A helical surface that mixes oily side chains with scattered charges poses a chemical problem: a binder must cover the first while accommodating the second. Here that surface belongs to a TIGR02444 family protein from Cellvibrio, and the binder is an 84-residue minibinder with two helices.

Target: MTSPPNRETTKALLLLYDDFAEFQSQCTFLCDAVVALAMSELVMDKWSVNGLHMNAVQVKRRAEALGEKLSGFRERL

Starting binder: DEDEIELLKELMRSLERRAEDIVARLKRVVEAVDVMEDRKGGRGGSKVIVVFAMVIEILISALALQSDLFYIVDYVEEEADEDD

Predicted structure:
Amino acid sequence: MTSPPNRETTKALLLLYDDFAEFQSQCTFLCDAVVALAMSELVMDKWSVNGLHMNAVQVKRRAEALGEKLSGFRERL
Amino acid sequence: DEDEIELLKELMRSLERRAEDIVARLKRVVEAVDVMEDRKGGRGGSKVIVVFAMVIEILISALALQSDLFYIVDYVEEEADEDD
């Protein structure tokens, strides 16, 4: 286990950076959509609710995968 | 070398800011939904609760990411300062 940054560490960090950017975009949209729905009088049928739920599940799965990658990066330090 | 170390520091700081922004946005959403649920007296049923629960789970995950990033950023910056 080596502590100094190297080529492998930099490549892993660049991949993490891209993954964080994608996660941020997904979170931003989900957050904006939830706020808009919460503030509106829109009545959502079960198809709309399920669609939103599936989107939220996907965002959660992205967060979990990113957490595993980040934990692995931390352990290699 | 120096150029790679500086790039690493910049990327780590950028990741930390990104995680902070994600957490802040998630917290605002949780607060907004919580206020709306109180005003409506819990109407909207399980559909709204399910979405709210998932947002809370995502926030918890994002807080864990933020915690790991704070540790890594501190570690990398301390290593660079000691080497210099």

Every structure and outcome here comes from computation, with nothing measured in a lab. Each round alters the incumbent, the best design so far. Changed residues are the binder's, and the residues they touch are the target's.

## Round 1: position 7

Problem: L7 has no steady partner on the target. What does L7I do?

Solution: Predicted binding is essentially unchanged, so the incumbent stays. Isoleucine finds no steady partner either.

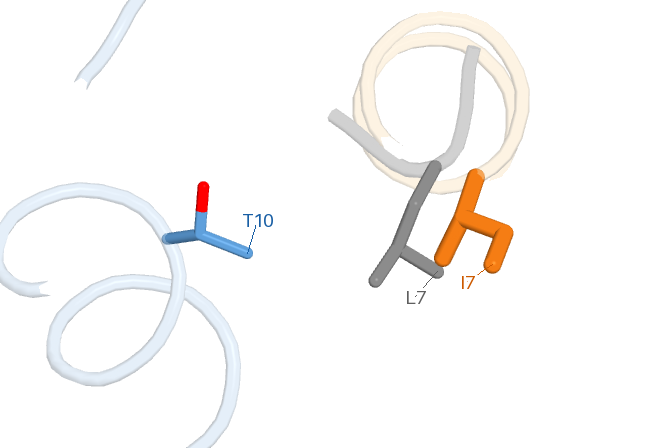
L7I near target T10, with the old side chain gray, the new one orange and the target blue. Here and below, any dashes link polar atoms that lie close in one sampled model; the discussion ignores those that don't recur across predictions.

## Round 2: around the charges

Problem: R25 forms a salt bridge with target D32, S61 grazes A63, D68 pairs with R74, and L69 lies against F20 and L70. What follows from R25Y, S61N, D68N and L69K?

Solution: A large predicted loss follows, and the incumbent stays. No reliable pose emerges. Removing two salt bridges and placing lysine on an oily patch are plausible but inseparable causes.

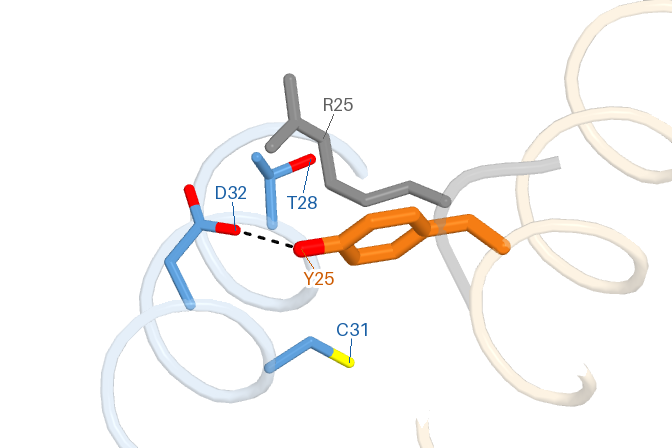
R25Y beside target T28, C31 and D32.

## Round 3: position 54

Problem: M54 rests on target A56, V57 and K60. How does M54L fare?

Solution: It is predicted to boost binding greatly and becomes the incumbent. Leucine keeps A56 and V57, while binder K47 gains a hydrogen bond to the backbone of target L37. The branched, less flexible side chain may seat the helix better.

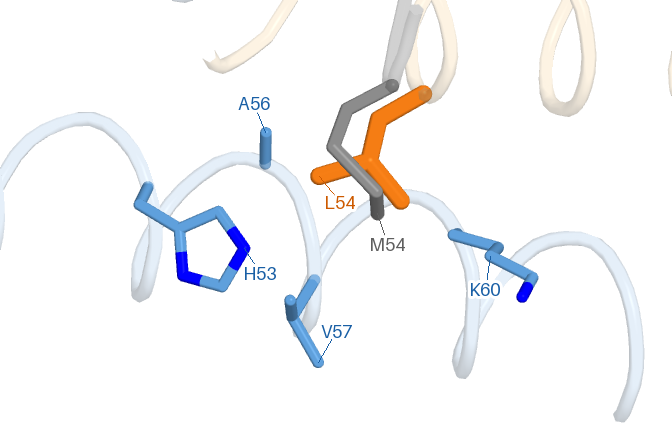
M54L with target H53, A56, V57 and K60.

## Round 4: position 8

Problem: L8 touches target P5 and L13. What does L8F bring?

Solution: The prediction holds level, as does the incumbent. The ring additionally reaches T9 and F73, so extra contact alone need not help.

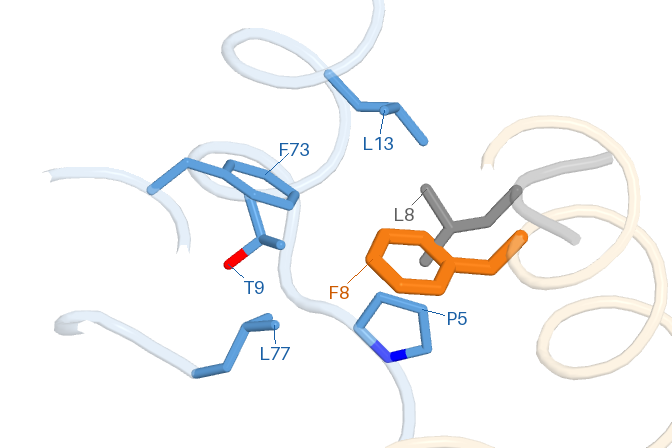
L8F among target P5, T9, L13, F73 and L77.

## Round 5: larger side chains

Problem: M12 touches target L13, D21 grazes Q24, R25 pairs with D32, and V51 meets L52, H53 and A56. What do M12Y, D21M, R25Y and V51M do?

Solution: They are predicted to diminish binding sharply and are dropped. Binder Y25 replaces the salt bridge with a hydrogen bond, and M51 turns toward target V34, L37 and M44. Either could be costly.

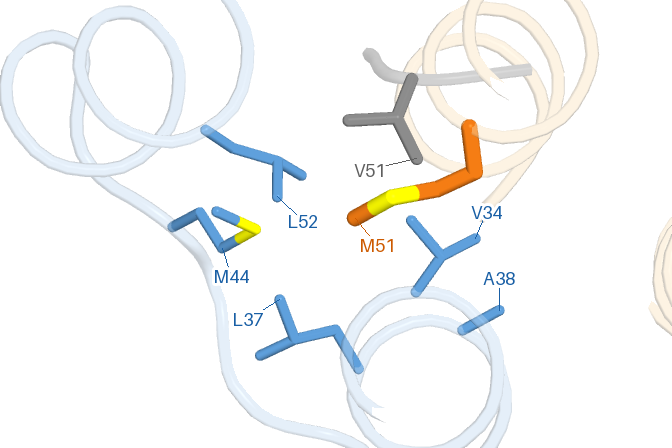
V51M with target V34, L37, A38, M44 and L52, the old binder overlaid on the new pose.

## Round 6: both helices

Problem: L11 touches target L13, L14 and Y17; L15 touches Y17 and F20; V50 meets V49 and H53; E57 pairs with K60. How do L11I, L15H, V50I and E57R fare?

Solution: The predicted loss is large, and the incumbent stands. The pose shifts, leaving binder I50 and R57 without steady partners. Repulsion between R57 and target K60 may contribute.

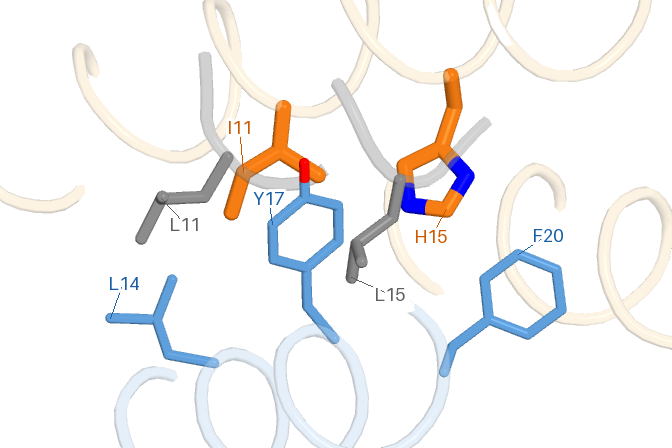
L15H and L11I with target L14, Y17 and F20, the old binder overlaid on the new pose.

## Round 7: smaller or more polar

Problem: R18 hydrogen-bonds to target Y17 and Q24, K40 bonds to the A38 backbone, L65 touches L66 and L70, and Y71 touches R74. What about R18N, K40A, L65Q and Y71D?

Solution: Predicted binding barely moves, and none is kept. In a shifted pose, binder N18 still bonds to Q24, Q65 meets A63, and positions 40 and 71 disengage. The lost contacts seem dispensable or compensated.

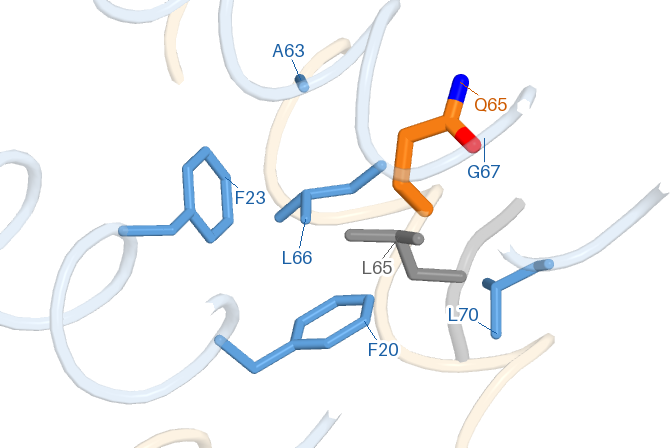
L65Q among target F20, F23, A63, L66, G67 and L70.

## Round 8: position 65

Problem: L65 lies against target L66 and L70. What does L65D do alone?

Solution: It is predicted to diminish binding severely and is discarded. No dependable pose remains. Since neutral glutamine is tolerated in round 7, the likely cost is burying a charge.

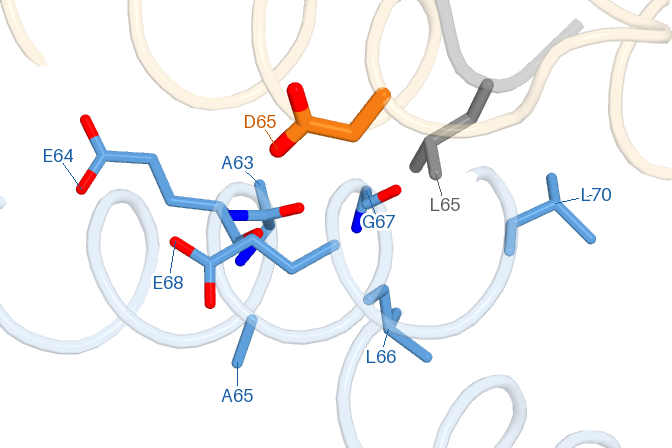
L65D overlaid on the earlier pose, near target A63, E64, L66, E68 and L70.

## Round 9: valines and charges

Problem: L8 touches target P5 and L13; I22 touches F20, F23 and Q24; L65 touches L66 and L70; E79 has no steady partner. What comes of L8D, I22V, L65V and E79R?

Solution: Neither a predicted gain nor a loss results, so the incumbent remains. Binder D8 hydrogen-bonds to target T10, V22 keeps its partners, and V65 retains L70. Aspartate may be acceptable here because it finds a polar partner.

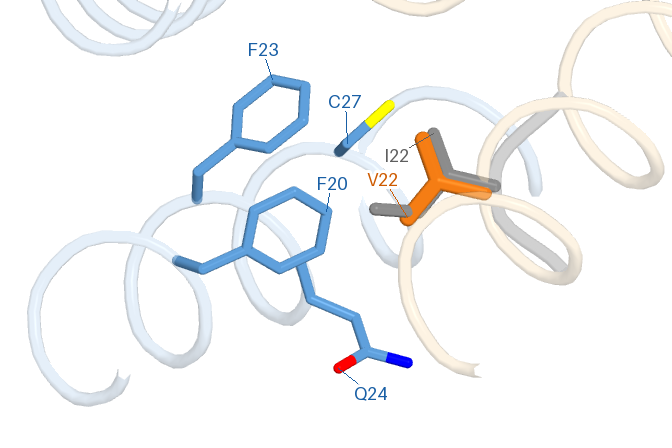
I22V with target F20, F23, Q24 and C27.

## Round 10: the second helix

Problem: V51 touches target L52, H53 and A56, while A62, Q66 and V73 have no steady partners. How do V51T, A62Y, Q66S and V73I fare?

Solution: They give a predicted gain and form the new incumbent. The pose shifts. Binder Y62 lies against target F20, F23, Q24 and C27 and hydrogen-bonds to Q24. Binder T51 bonds to H53, S66 meets F20, and I73 meets L13. Tyrosine plausibly fills vacant space, though the credit is shared.

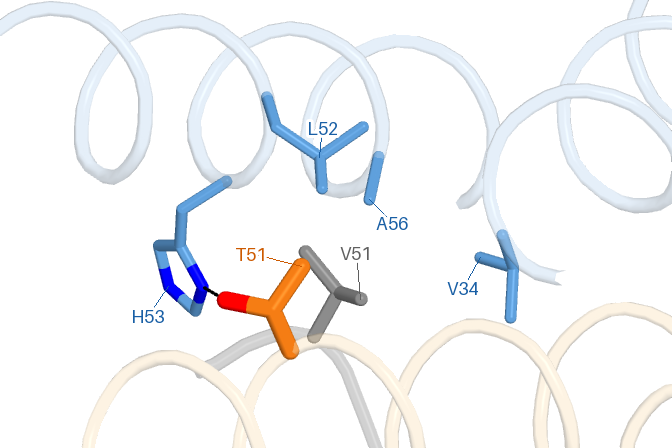
V51T with target V34, L52, H53 and A56.

## Round 11: charges and tyrosines

Problem: M36 touches target A38; K47 touches V49 and H53; F52 touches V34; L69 touches L16, Y17, F20 and L70. What do M36R, K47Y, F52Y and L69E do?

Solution: A steep predicted loss rules them out. The pose shifts, and although binder R36 bonds to the target backbone, E69 loses every steady contact. As in round 2, charge at position 69 is a suspect.

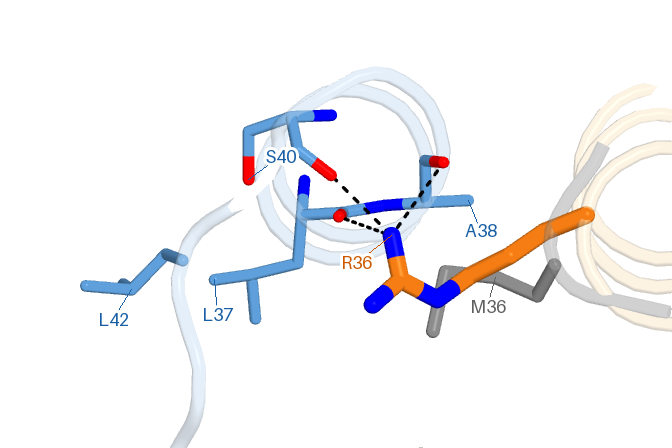
M36R with target L37, A38, S40 and L42.

## Round 12: position 47

Problem: K47 lies against target V49 and H53. What does K47R do?

Solution: It leaves predicted binding about even and is not adopted. Arginine, also long and positive, keeps both partners.

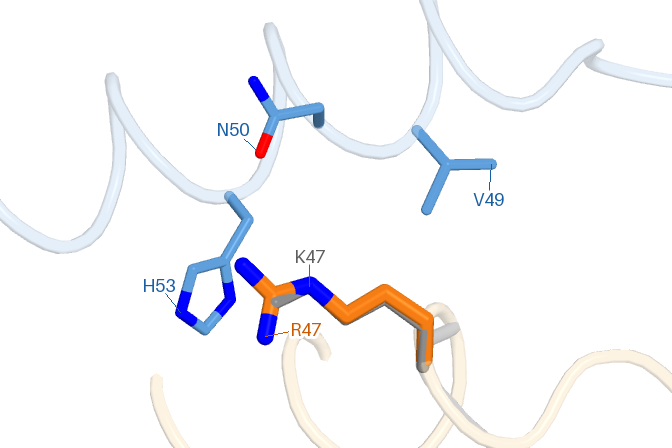
K47R with target V49, N50 and H53.

## Round 13: position 36

Problem: M36 touches target A38. How does M36F fare?

Solution: The incumbent stays, with no appreciable predicted difference. The ring still meets only A38, suggesting little more surface to cover.

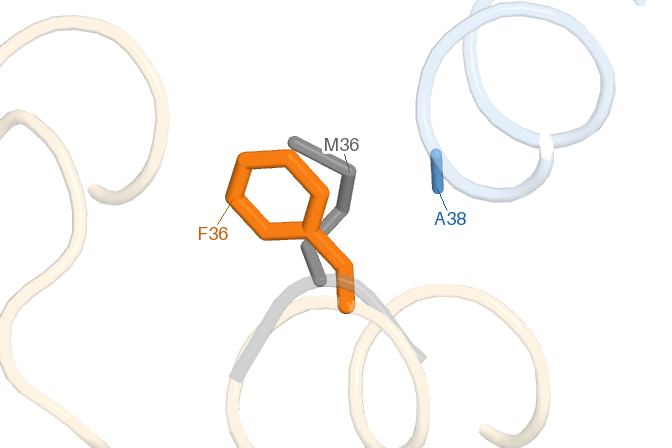
M36F beside target A38.

## Round 14: rearranging the rings

Problem: R39 hydrogen-bonds to the target backbone at A38 and S40, T51 to H53, and Y62 to Q24 while covering F20, F23 and C27. D68 grazes L70. What follows from R39F, T51Y, Y62T and D68L?

Solution: The set is predicted to diminish binding greatly and is dropped. The binder docks differently, those hydrogen bonds vanish, and its T62 only brushes the patch. Threonine is probably too short, though the other changes may matter too.

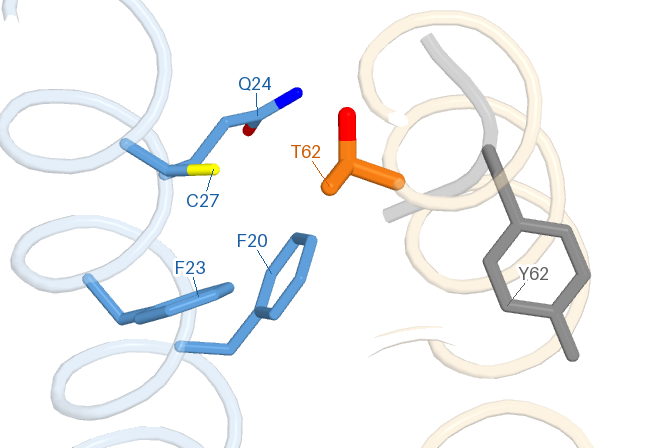
Y62T with target F20, F23, Q24 and C27, the old binder overlaid on the new pose.

## Round 15: position 18

Problem: R18 now rests on target Q24. What does R18A do?

Solution: Predicted binding stays much the same, and the incumbent holds. Alanine hardly reaches Q24, so arginine apparently contributes little.

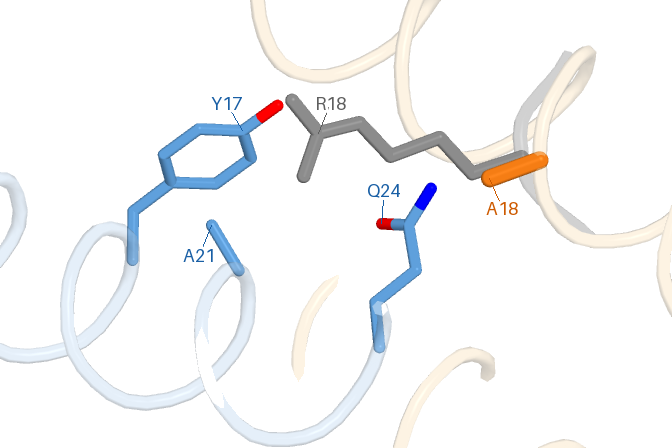
R18A near target Y17, A21 and Q24.

## Round 16: position 18 and the tail

Problem: R18 touches target Q24, Y71 has no steady partner, Y75 touches L77, and A80 grazes N6. What about R18P, Y71R, Y75F and A80D?

Solution: The result is a predicted loss, and nothing carries forward. Contacts do not explain it: they persist, and binder D80 adds a hydrogen bond to target N6. Proline may disrupt the first helix.

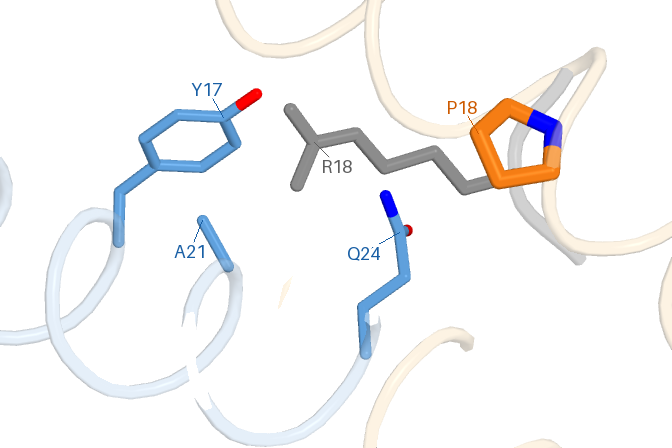
R18P near target Y17, A21 and Q24.

## Round 17: rings and a valine

Problem: E4 hydrogen-bonds to target T10; M36 touches A38; L65 touches F23, A63, L66 and L70; Y71 has no steady partner. How do E4H, M36V, L65F and Y71F fare?

Solution: They bring a large predicted loss and are set aside. Binder H4 and F71 gain contacts, while F65 trades target F23 for G67. The ring may crowd that spot, but the cause is unclear.

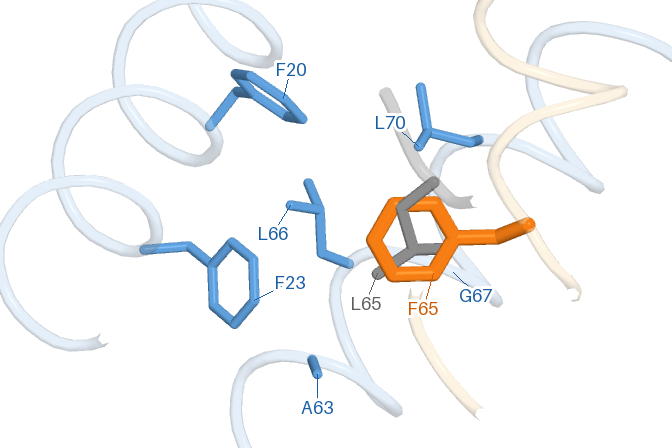
L65F among target F20, F23, A63, L66, G67 and L70.

## Round 18: methionines and an aspartate

Problem: L11 touches target Y17; R18 touches Q24; I22 grazes Q24, C27 and T28; V76 touches T9 and L13. What do L11M, R18D, I22M and V76M do?

Solution: They are predicted to boost binding and become the incumbent. Binder M11 adds target L13 and L14, M76 adds P5, F73 and L77, and D18 hydrogen-bonds to Q24, while M22 remains marginal. Methionine's flexible reach may help, but no change is isolated.

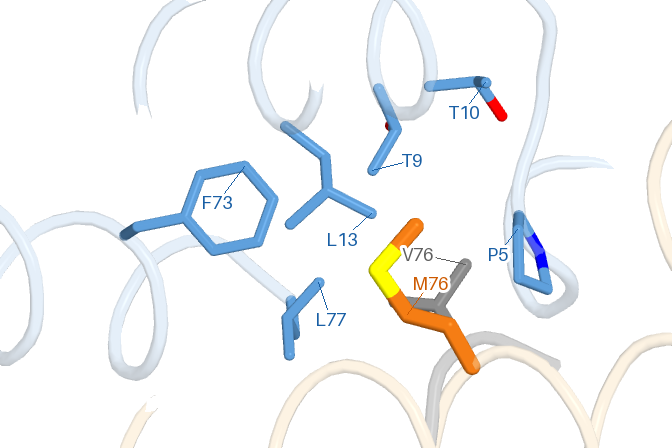
V76M among target P5, T9, T10, L13, F73 and L77.

## What this target wants

The best design combines rounds 3, 10 and 18, a large predicted gain over the start.

Final binder: DEDEIELLKEMMRSLERDAEDMVARLKRVVEAVDVMEDRKGGRGGSKVIVTFALVIEILISYLALSSDLFYIIDYMEEEADEDD

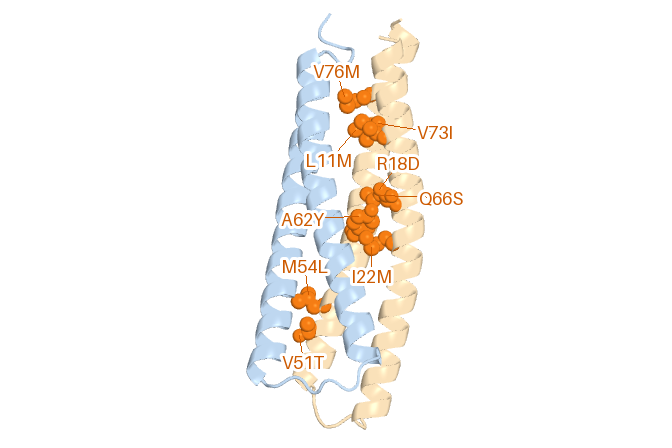
The final complex, target pale blue and binder pale orange, with side chains that differ from the start as orange spheres.

The predictions favor a hydrophobic core: leucine at binder position 54 against target A56 and V57, the only isolated gain, and leucines at 65 and 69 around target L70. With credit shared among changes, they also favor tyrosine at 62 over target F20 and F23, and methionines at 11 and 76 near target L13.

The favored design adds matched polar groups, with binder R25 paired to target D32, E57 to K60, T51 to H53 and D18 to Q24. Binder positions 7, 8, 36 and 47 tolerate some substitution.

Above all, the predictions argue against aspartate at binder position 65. Less certainly, because other changes come with them, they disfavor charge at 69, losing either salt bridge, bulk at 51, shrinking Y62 and proline within the first helix.